# Substitutions in a nanobody against BrxF

The target is BrxF, a P-loop-containing protein of the BREX-3 system from Sporosarcina.

Target sequence: MQFIIELKNIIPDLKKRYFKQVFIHEHKSGNTVKNYSSECNIPYLNLNLELAKLLQGIQINRRPYKIADYLNQRLNAMTEEIICLDYFELLFEPSLQINPFDLFENISKNKTLIIAWRGNIHDGHFIQAEPGHPEYRVYPTDDALVIK

Starting nanobody, numbered sequentially rather than by an antibody scheme: QVQLVESGGGSVQAGGSLRLSCAASGNLSDAGTVGWFRQAPGKEREGVAALRTDDGSTYYADSVKGRFTVSLDNAKNTVYLQMNSLKPEDTALYYCAAMNIITKTFPFKLEWYSYWGQGTQVTVSA

Modelled complex:
Amino acid sequence: MQFIIELKNIIPDLKKRYFKQVFIHEHKSGNTVKNYSSECNIPYLNLNLELAKLLQGIQINRRPYKIADYLNQRLNAMTEEIICLDYFELLFEPSLQINPFDLFENISKNKTLIIAWRGNIHDGHFIQAEPGHPEYRVYPTDDALVIK
Amino acid sequence: QVQLVESGGGSVQAGGSLRLSCAASGNLSDAGTVGWFRQAPGKEREGVAALRTDDGSTYYADSVKGRFTVSLDNAKNTVYLQMNSLKPEDTALYYCAAMNIITKTFPFKLEWYSYWGQGTQVTVSA
């Protein structure tokens, strides 16, 4: 409820930015983005589910190319200007060779993205997984808007 | 919810120093940004200094840069504003504030701050 109010307060300013994205730091069982989408009638996409279907039909060496094209086409074809994204751990699979943050940044030029981040945030960085894990990656938050 | 209480205000001569404290009822490290605002008589409330809790980055209004320092003591759950080389123009009611937002671009966006103290008066005489 407090986070939903904060999102509503941010949206007008977010739409004026070049990269129209905000990250919501979700704890393990958090549903802030899902609840916002339900209350405001904003489209909600579970990206793991979207990608699971796509990956079944694609050769492994073509997956990075096809996934980036798919997500760009899927999201830009939606008529809604604001889209909630959740559950995108599949994008960190090493064989995909995708930087999910670059992908979202690029899409956010045309769509306003409200993105549930379920990894860690530490010392100004988004942190996926932990050291030693195949999916371990560290990305600076830089100019990103993050709601904790 | 976070409740904020300022202290440390008072009267001082120009060139002097004061340190403001803001004690919090909730864990400030869980907030995204903590900061200080001020309002002089007849003027609008303006941002003074802010601190991001995720990386410790600080932001200052141009009028106070180099003279004021914001810091956070997690053990005491207290944010401080060290004010040096005070000028009569620094006379104002100073507010501690916090928001759940991490931002580089808009650290002083008043509308995004959800938690406010009652304010502490600072008066700087010539």
């Amino acid at each position: 409820m407090q986070f939903i109010i904060e999102l509503k307060n941010i949206i007008p300013d977010l739409k004026k930015r070049y990269f129209k994205q905000v990250f919501i730091h979700e704890h393990k069982s958090g549903n802030t983005v899902k609840n916002y989408s339900s209350e405001c009638n904003i489209p909600y996409l579970n990206l793991n589910l979207e990608l699971a279907k796509l990956l079944q039909g694609i050769q492994i060496n073509r997956r990075p190319y096809k996934i980036a094209d798919y997500l760009n086409q899927r999201l830009n074809a939606m008529t809604e200007e604001i889209i909630c994204l959740d559950y995108f751990e599949l994008l960190f699979e090493p064989s995909l060779q995708i930087n999910p943050f670059d992908l979202f940044e690029n899409i956010s030029k045309n769509k306003t993205l409200i993105i549930a981040w379920r990894g860690n945030i530490h010392d100004g960085h988004f942190i996926q997984a932990e050291p030693g894990h195949p999916e371990y990656r560290v990305y600076p938050t830089d100019d990103a808007l993050v709601i904790k | 919810q976070v409740q904020l209480v300022e202290s440390g205000g008072g009267s001082v001569q120009a060139g002097g120093s004061l340190r403001l404290s803001c004690a919090a009822s909730g864990n400030l490290s869980d907030a995204g940004t903590v900061g200080w605002f001020r309002q002089a008589p007849g003027k609008e409330r303006e941002g003074v200094a802010a601190l991001r809790t995720d990386d410790g980055s600080t932001y200052y209004a141009d009028s106070v840069k180099g003279r004021f320092t914001v810091s956070l003591d997690n053990a005491k759950n207290t944010v401080y504003l060290q004010m040096n080389s005070l000028k009569p123009e620094d006379t104002a009611l100073y507010y501690c504030a916090a928001m759940n937002i991490i931002t580089k671009t808009f650290p002083f966006k008043l509308e995004w701050y959800s938690y406010w103290g009652q304010g502490t008066q600072v008066t700087v005489s010539a």

All structures and binding outcomes here are predicted from computer models, not measured.

## Step 1: S29→N/D55→S/K109→L

In the starting binder, S29 in CDR1 makes a backbone hydrogen bond to target K148, D55 in CDR2 rests against target D123, and K109 in CDR3 forms a salt bridge with target D13. True or false: S29→N/D55→S/K109→L weakens predicted binding.

True, and the starting design remains the current lead. The variant has no reliably modelled binding position. Leucine cannot keep the salt bridge, a plausible cost, but any of the substitutions could be responsible.

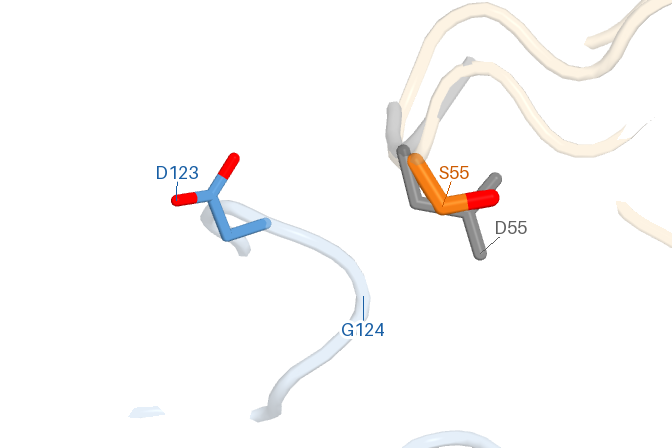
D55→S near target D123 and G124, with the old side chain in gray, the new one in orange and target residues in blue. Dashes in these pictures mark polar contacts in a single prediction; a bond that most other predictions lack is treated as absent in the text.

## Step 2: A31→F

Binder A31 in CDR1 only grazes target K148. If the current lead acquires A31→F, which way would predicted binding move?

Upward, and this variant becomes the current lead. F31 makes a backbone hydrogen bond to K148. The ring itself has no evident partner, so it may help by settling CDR1 into a suitable shape.

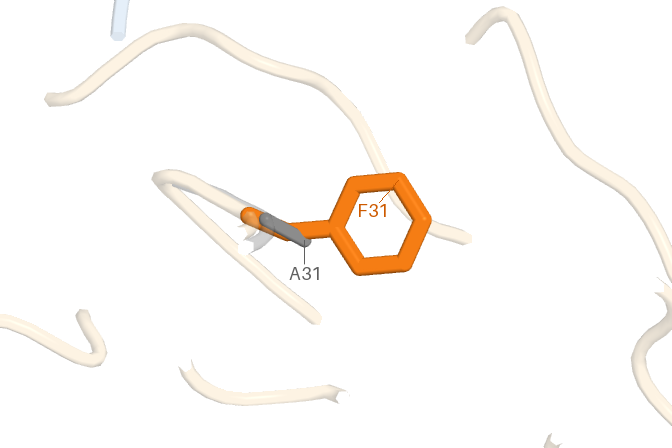
A31→F, with no target residue near enough to draw.

## Step 3: G32→K

The next CDR1 residue, G32, also lies at the fringe of target K148. Does the G32→K variant gain or lose predicted affinity relative to the current lead?

It loses a great deal and is set aside. The model finds no convincing way to dock it. Glycine needs little room and permits unusual backbone angles, so a long side chain may crowd the site or distort the loop.

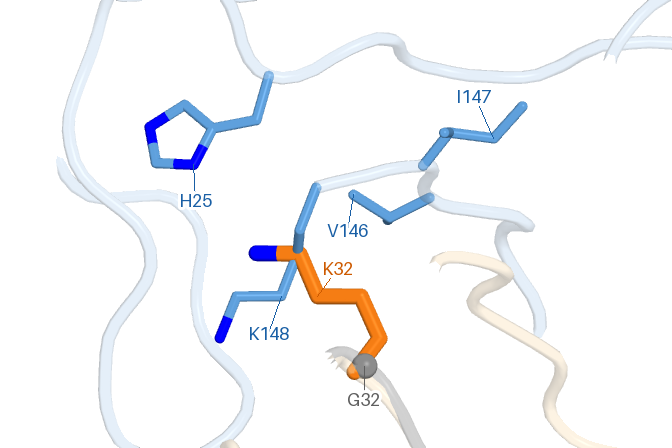
G32→K laid onto the earlier design's pose, with target H25, V146, I147 and K148.

## Step 4: S114→A

In the current lead, CDR3 residue S114 brushes target Q2 and E6. Does S114→A weaken or strengthen the modelled association?

Neither to any clear degree, so S114 stays. Alanine brushes the same residues, which suggests that the serine hydroxyl contributes little in this design.

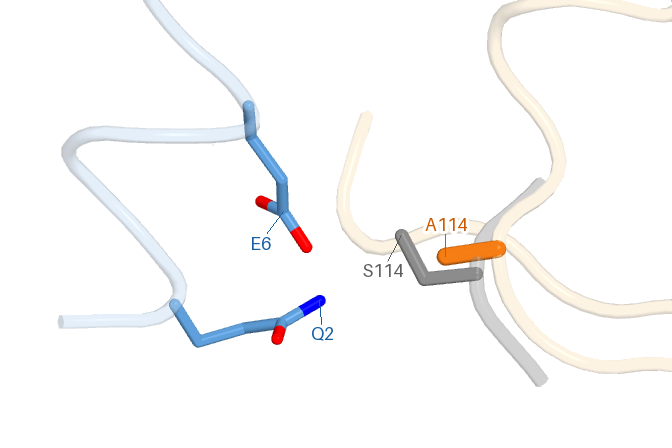
S114→A beside target Q2 and E6.

## Step 5: F106→L

Binder F106 in CDR3 makes glancing contact with target R17. True or false: F106→L gives a weaker predicted binder.

False: predicted binding strengthens, and L106 joins the current lead. Leucine has no lasting contact with the target, so the contacts do not explain the gain. The aromatic ring at least appears dispensable.

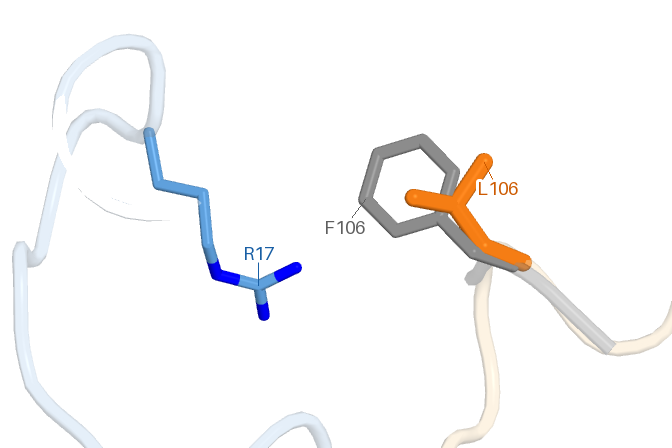
F106→L near target R17.

## Step 6: S29→A/W112→D/S114→N

Binder S29 makes its backbone hydrogen bond to target K148, and S114 skims target Q2 and E6. W112 in CDR3 lies against target I10, D13 and L145 and hydrogen-bonds to D13. Where would predicted binding go with S29→A/W112→D/S114→N?

Sharply downward, and none of these substitutions is kept. No dependable complex emerges. W112→D is the natural suspect, since it strips a large ring from a hydrophobic patch and puts a negative charge near D13, but it is not tested alone.

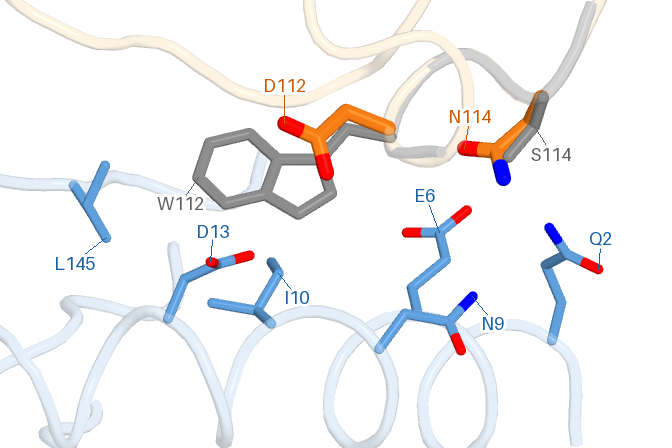
W112→D and S114→N laid onto the earlier design's pose, with target Q2, E6, N9, I10, D13 and L145.

## Step 7: D55→E/N100→Y/E111→S

Binder D55 rests on target D123. In CDR3, N100 hydrogen-bonds to target E6 and pairs backbone to backbone with target K148, while E111 grazes target N9. Is predicted affinity gained or lost with D55→E/N100→Y/E111→S?

It is gained, and all three substitutions enter the current lead. The longer E55 reaches target G124 as well as D123. Y100 keeps the backbone pairing and trades the E6 hydrogen bond for packing against target M1, F3 and E6. S111 still only grazes N9, and binder T53 gains a hydrogen bond to K148. Broader packing may explain the improvement, though this step cannot divide the credit.

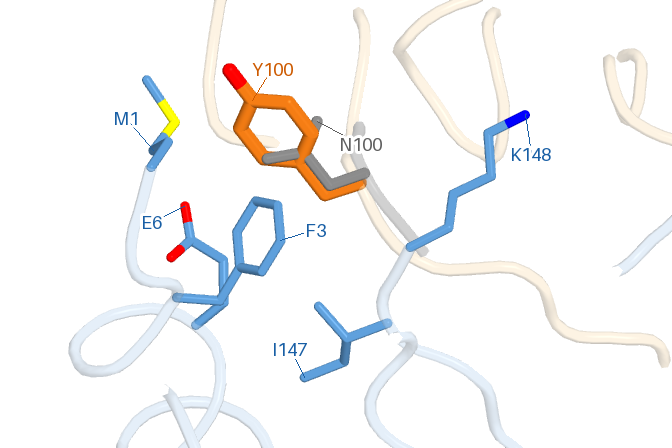
N100→Y among target M1, F3, E6, I147 and K148.

## Step 8: R52→S/E55→D/Y100→N

Binder R52 in CDR2 hydrogen-bonds to target T141, E55 covers target D123 and G124, and Y100 lies against target M1, F3 and E6. Does R52→S/E55→D/Y100→N strengthen or weaken the predicted association?

It weakens it, so the current lead stands. S52 makes no persistent target contact, D55 packs only against D123, and N100 returns to hydrogen bonding with E6. The binder's T53 bond to target K148 disappears. New hydrogen bonds, from binder D54 to the G124 backbone and from binder Y115 to target Q2, apparently cannot make up for the combined losses.

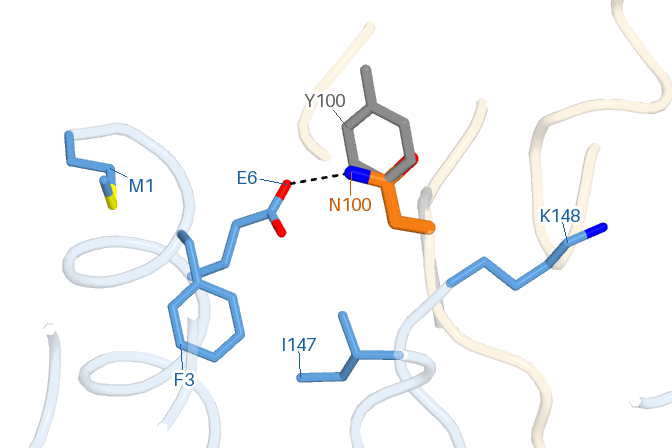
Y100→N with target M1, F3, E6, I147 and K148.

## Step 9: Y100→H

Besides its packing against target M1, F3 and E6, binder Y100 pairs with the backbone of target K148. True or false: Y100→H lowers predicted affinity.

True, and tyrosine stays. H100 keeps the pairing and adds a hydrogen bond to the K148 backbone, but packs only against E6. Hydrogen bonds from binder F31 to K148 and from binder T105 to target R17 are lost. The smaller, more polar ring probably covers the hydrophobic M1 and F3 less well.

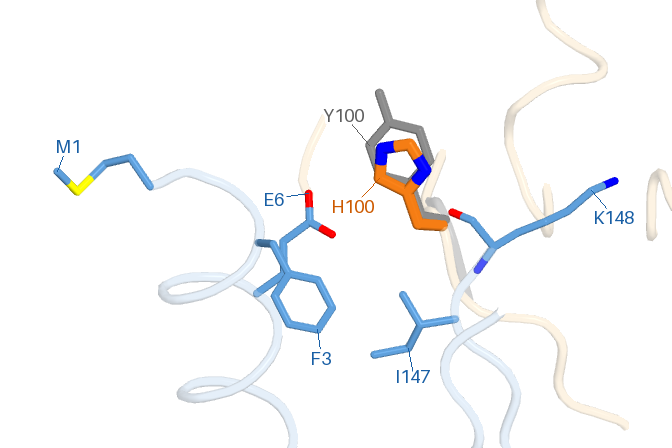
Y100→H with target M1, F3, E6, I147 and K148.

## Step 10: G32→A/S114→A/Y115→F

Binder G32 borders target K148, S114 now hydrogen-bonds to target E6, and Y115 in CDR3 has no consistent target partner. Suppose the current lead takes on G32→A/S114→A/Y115→F: which way does modelled binding move?

Far downward, and the variant is dropped. Its placement on the target is uncertain. S114→A was neutral in an earlier design and G32→K was damaging, so suspicion falls on replacing the glycine, although the lost hydroxyls could also matter.

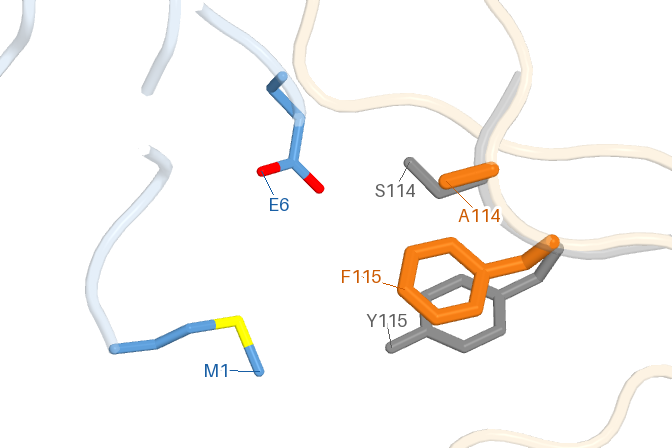
S114→A and Y115→F laid onto the earlier design's pose, with target M1 and E6.

## Step 11: Y100→N

Binder Y100 spans target M1, F3 and E6, with its backbone bonded to target K148. Would Y100→N alone gain or lose predicted affinity compared with the current lead?

It loses affinity in the model and is not kept. N100 hydrogen-bonds to E6 and retains the backbone pairing, but the ring's packing goes, along with the binder's T53 bond to K148. This isolates tyrosine as a contributor to the gain in step 7, probably through the surface it covers.

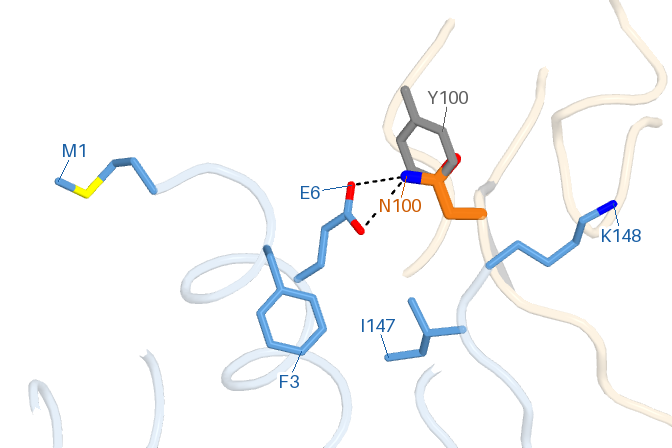
Y100→N beside target M1, F3, E6, I147 and K148.

## Step 12: S111→G

Binder S111 in CDR3 has only a faint contact with target N9. Does S111→G weaken or strengthen the computed association?

It weakens it greatly, so serine remains. The model cannot place the variant with confidence. So faint a contact hardly explains the loss. Both glutamate and serine allow a modelled complex, so glycine may leave the loop too flexible to position its neighbour W112.

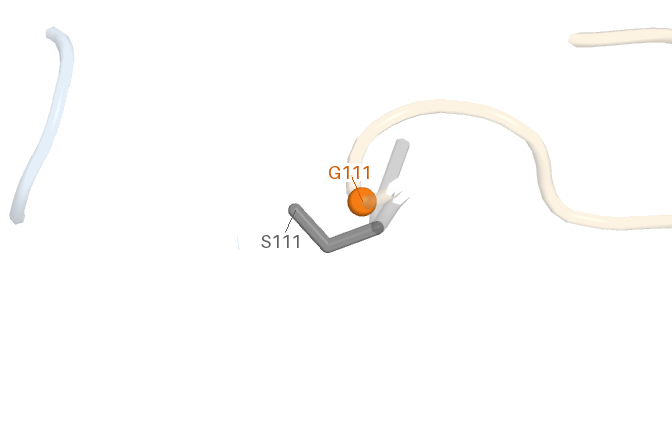
S111→G, with no target residue close enough to appear.

## Step 13: G32→T

Binder G32 sits at the edge of target K148. True or false: G32→T makes the nanobody a weaker predicted binder.

True, by a wide margin, and glycine is retained. No trustworthy bound arrangement is found. Threonine is uncharged and shorter than lysine, so the shared problem is more likely space or backbone shape than charge.

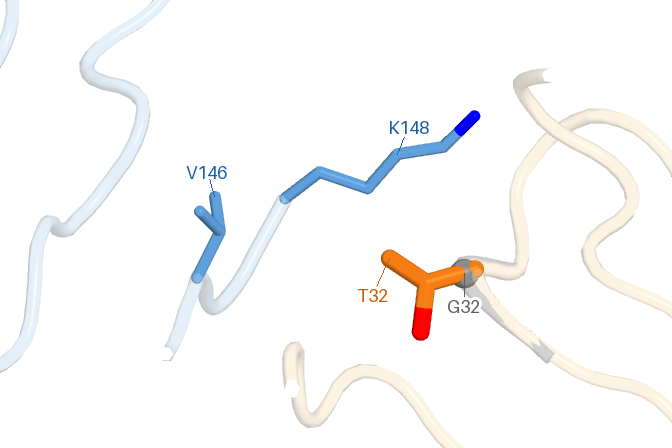
G32→T laid onto the earlier design's pose, with target V146 and K148.

## Step 14: K104→N

Binder K104 in CDR3 forms a salt bridge with target D143. With K104→N in the current lead, in which direction would predicted binding shift?

Steeply downward, so lysine stays. N104 hydrogen-bonds to the backbone of target D142 instead. Binder D54 gains a bond to the backbone of target G124, and binder T105 settles against D143, but the binder loses the F31 bond to target K148 and the Y100 packing against target M1. A positive charge probably suits this acidic loop better than a neutral amide does.

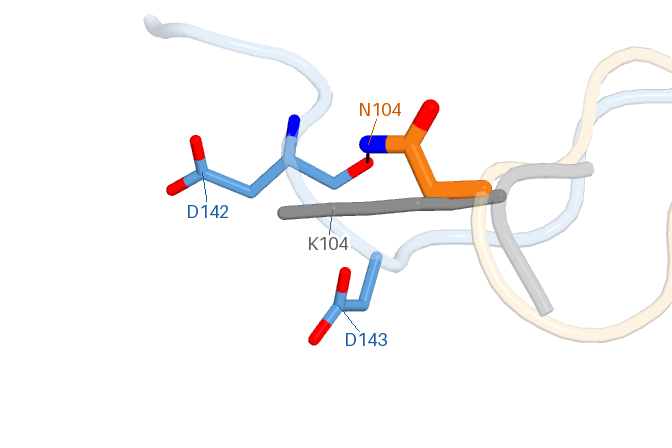
K104→N beside target D142 and D143.

## Step 15: F31→Y/G32→S/T53→I

These binder residues all meet target K148: F31 through a backbone hydrogen bond, G32 marginally, and T53 in CDR2 through a hydrogen bond. Does F31→Y/G32→S/T53→I gain or lose modelled affinity?

It loses heavily, leaving the current lead unchanged. The variant yields no credible docked structure. Replacing G32 fits the earlier losses, but isoleucine also lacks threonine's hydroxyl, so the blame cannot be assigned.

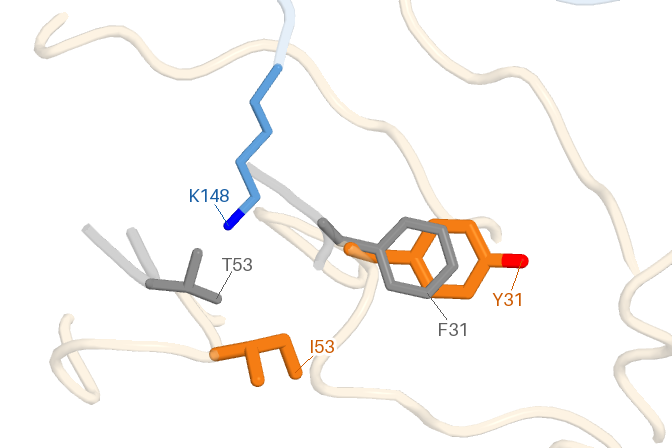
F31→Y and T53→I around target K148.

## Step 16: L106→D

Binder L106 in CDR3 has no regular contact with the target. Does L106→D weaken or strengthen the predicted association?

It strengthens it, and the variant becomes the current lead. D106 forms a salt bridge with target R17, and neighbouring binder T105 now rests against target D143. The carboxylate likely helps by giving arginine a charged partner, which neither phenylalanine nor leucine can supply.

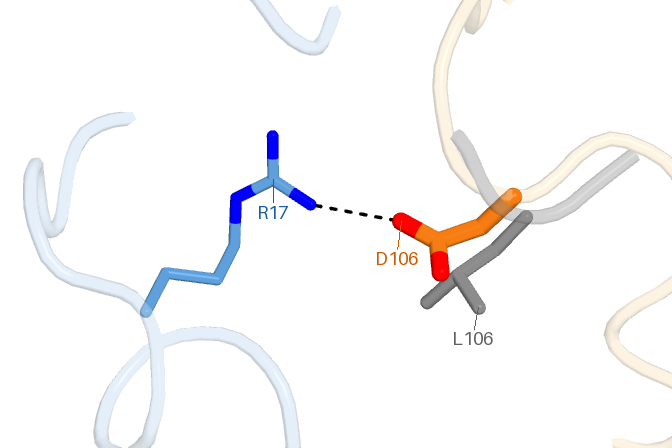
L106→D near target R17.

## Step 17: Y100→N

In the current lead, Y100 lies against target F3 and E6 and pairs with the backbone of target K148. True or false: with D106 present, Y100→N weakens predicted binding.

True, and tyrosine is kept. N100 touches and hydrogen-bonds to E6 and preserves the backbone pairing, but no longer reaches F3. Both asparagine and histidine miss F3, which suggests that covering it matters more than an extra hydrogen bond.

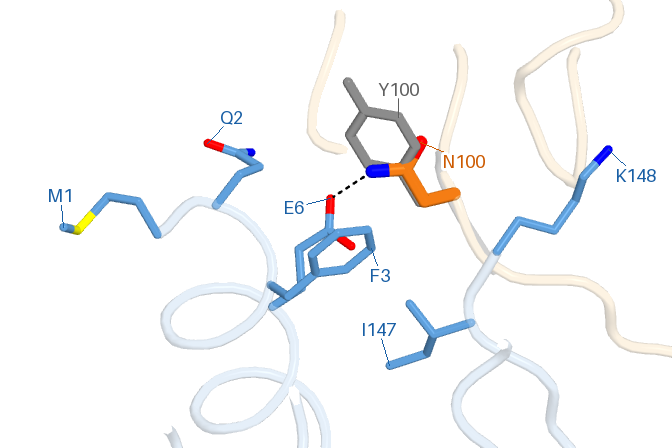
Y100→N with target M1, Q2, F3, E6, I147 and K148.

## The final design

The best design overall comes from step 16 and differs from the start by A31→F/D55→E/N100→Y/F106→D/E111→S. It is predicted to bind far better than the starting nanobody, with a confidently modelled interface.

Final sequence: QVQLVESGGGSVQAGGSLRLSCAASGNLSDFGTVGWFRQAPGKEREGVAALRTDEGSTYYADSVKGRFTVSLDNAKNTVYLQMNSLKPEDTALYYCAAMYIITKTDPFKLSWYSYWGQGTQVTVSA

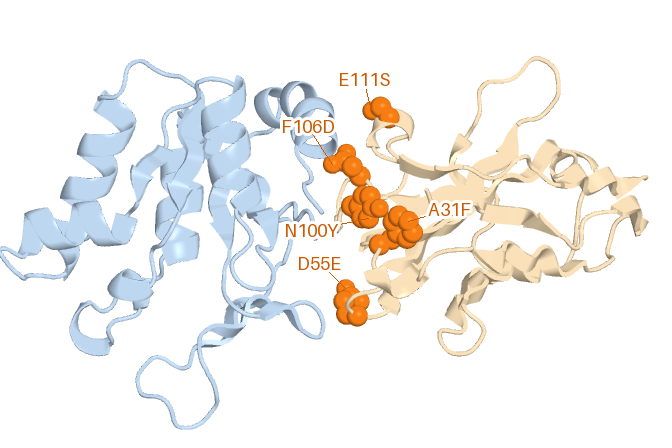
The whole final complex, with the target in pale blue, the binder in pale orange and side chains that differ from the start as orange spheres.

## What this target wants from a binder

The predictions favor a binder that grips the end of the target chain through backbone hydrogen bonds. Binder I102 pairs with target V146 and Y100 with target K148, which also receives hydrogen bonds from binder S29, F31 and T53. Nearby, binder D54 pairs with the backbone of target D123, and E55 rests against D123 and G124.

They also favor large aromatic side chains in CDR3: tyrosine at 100 over target F3 and E6, and probably tryptophan at 112 over target I10, D13 and L145. Phenylalanine does better than alanine at binder position 31, perhaps by shaping CDR1.

Complementary charges complete the modelled interface. Aspartate at 106 meets target R17, and lysine at 109 meets target D13, though the latter is never changed alone. Lysine at 104 is strongly preferred to asparagine near target D143, even though its salt bridge is not among the final model's main contacts.

The predictions argue against replacing binder G32, putting glycine at 111, neutralizing K104 or shrinking Y100 to a smaller polar residue. Positions 32 and 111 hardly touch the target, yet their apparent role in loop shape deserves as much care as the direct contacts.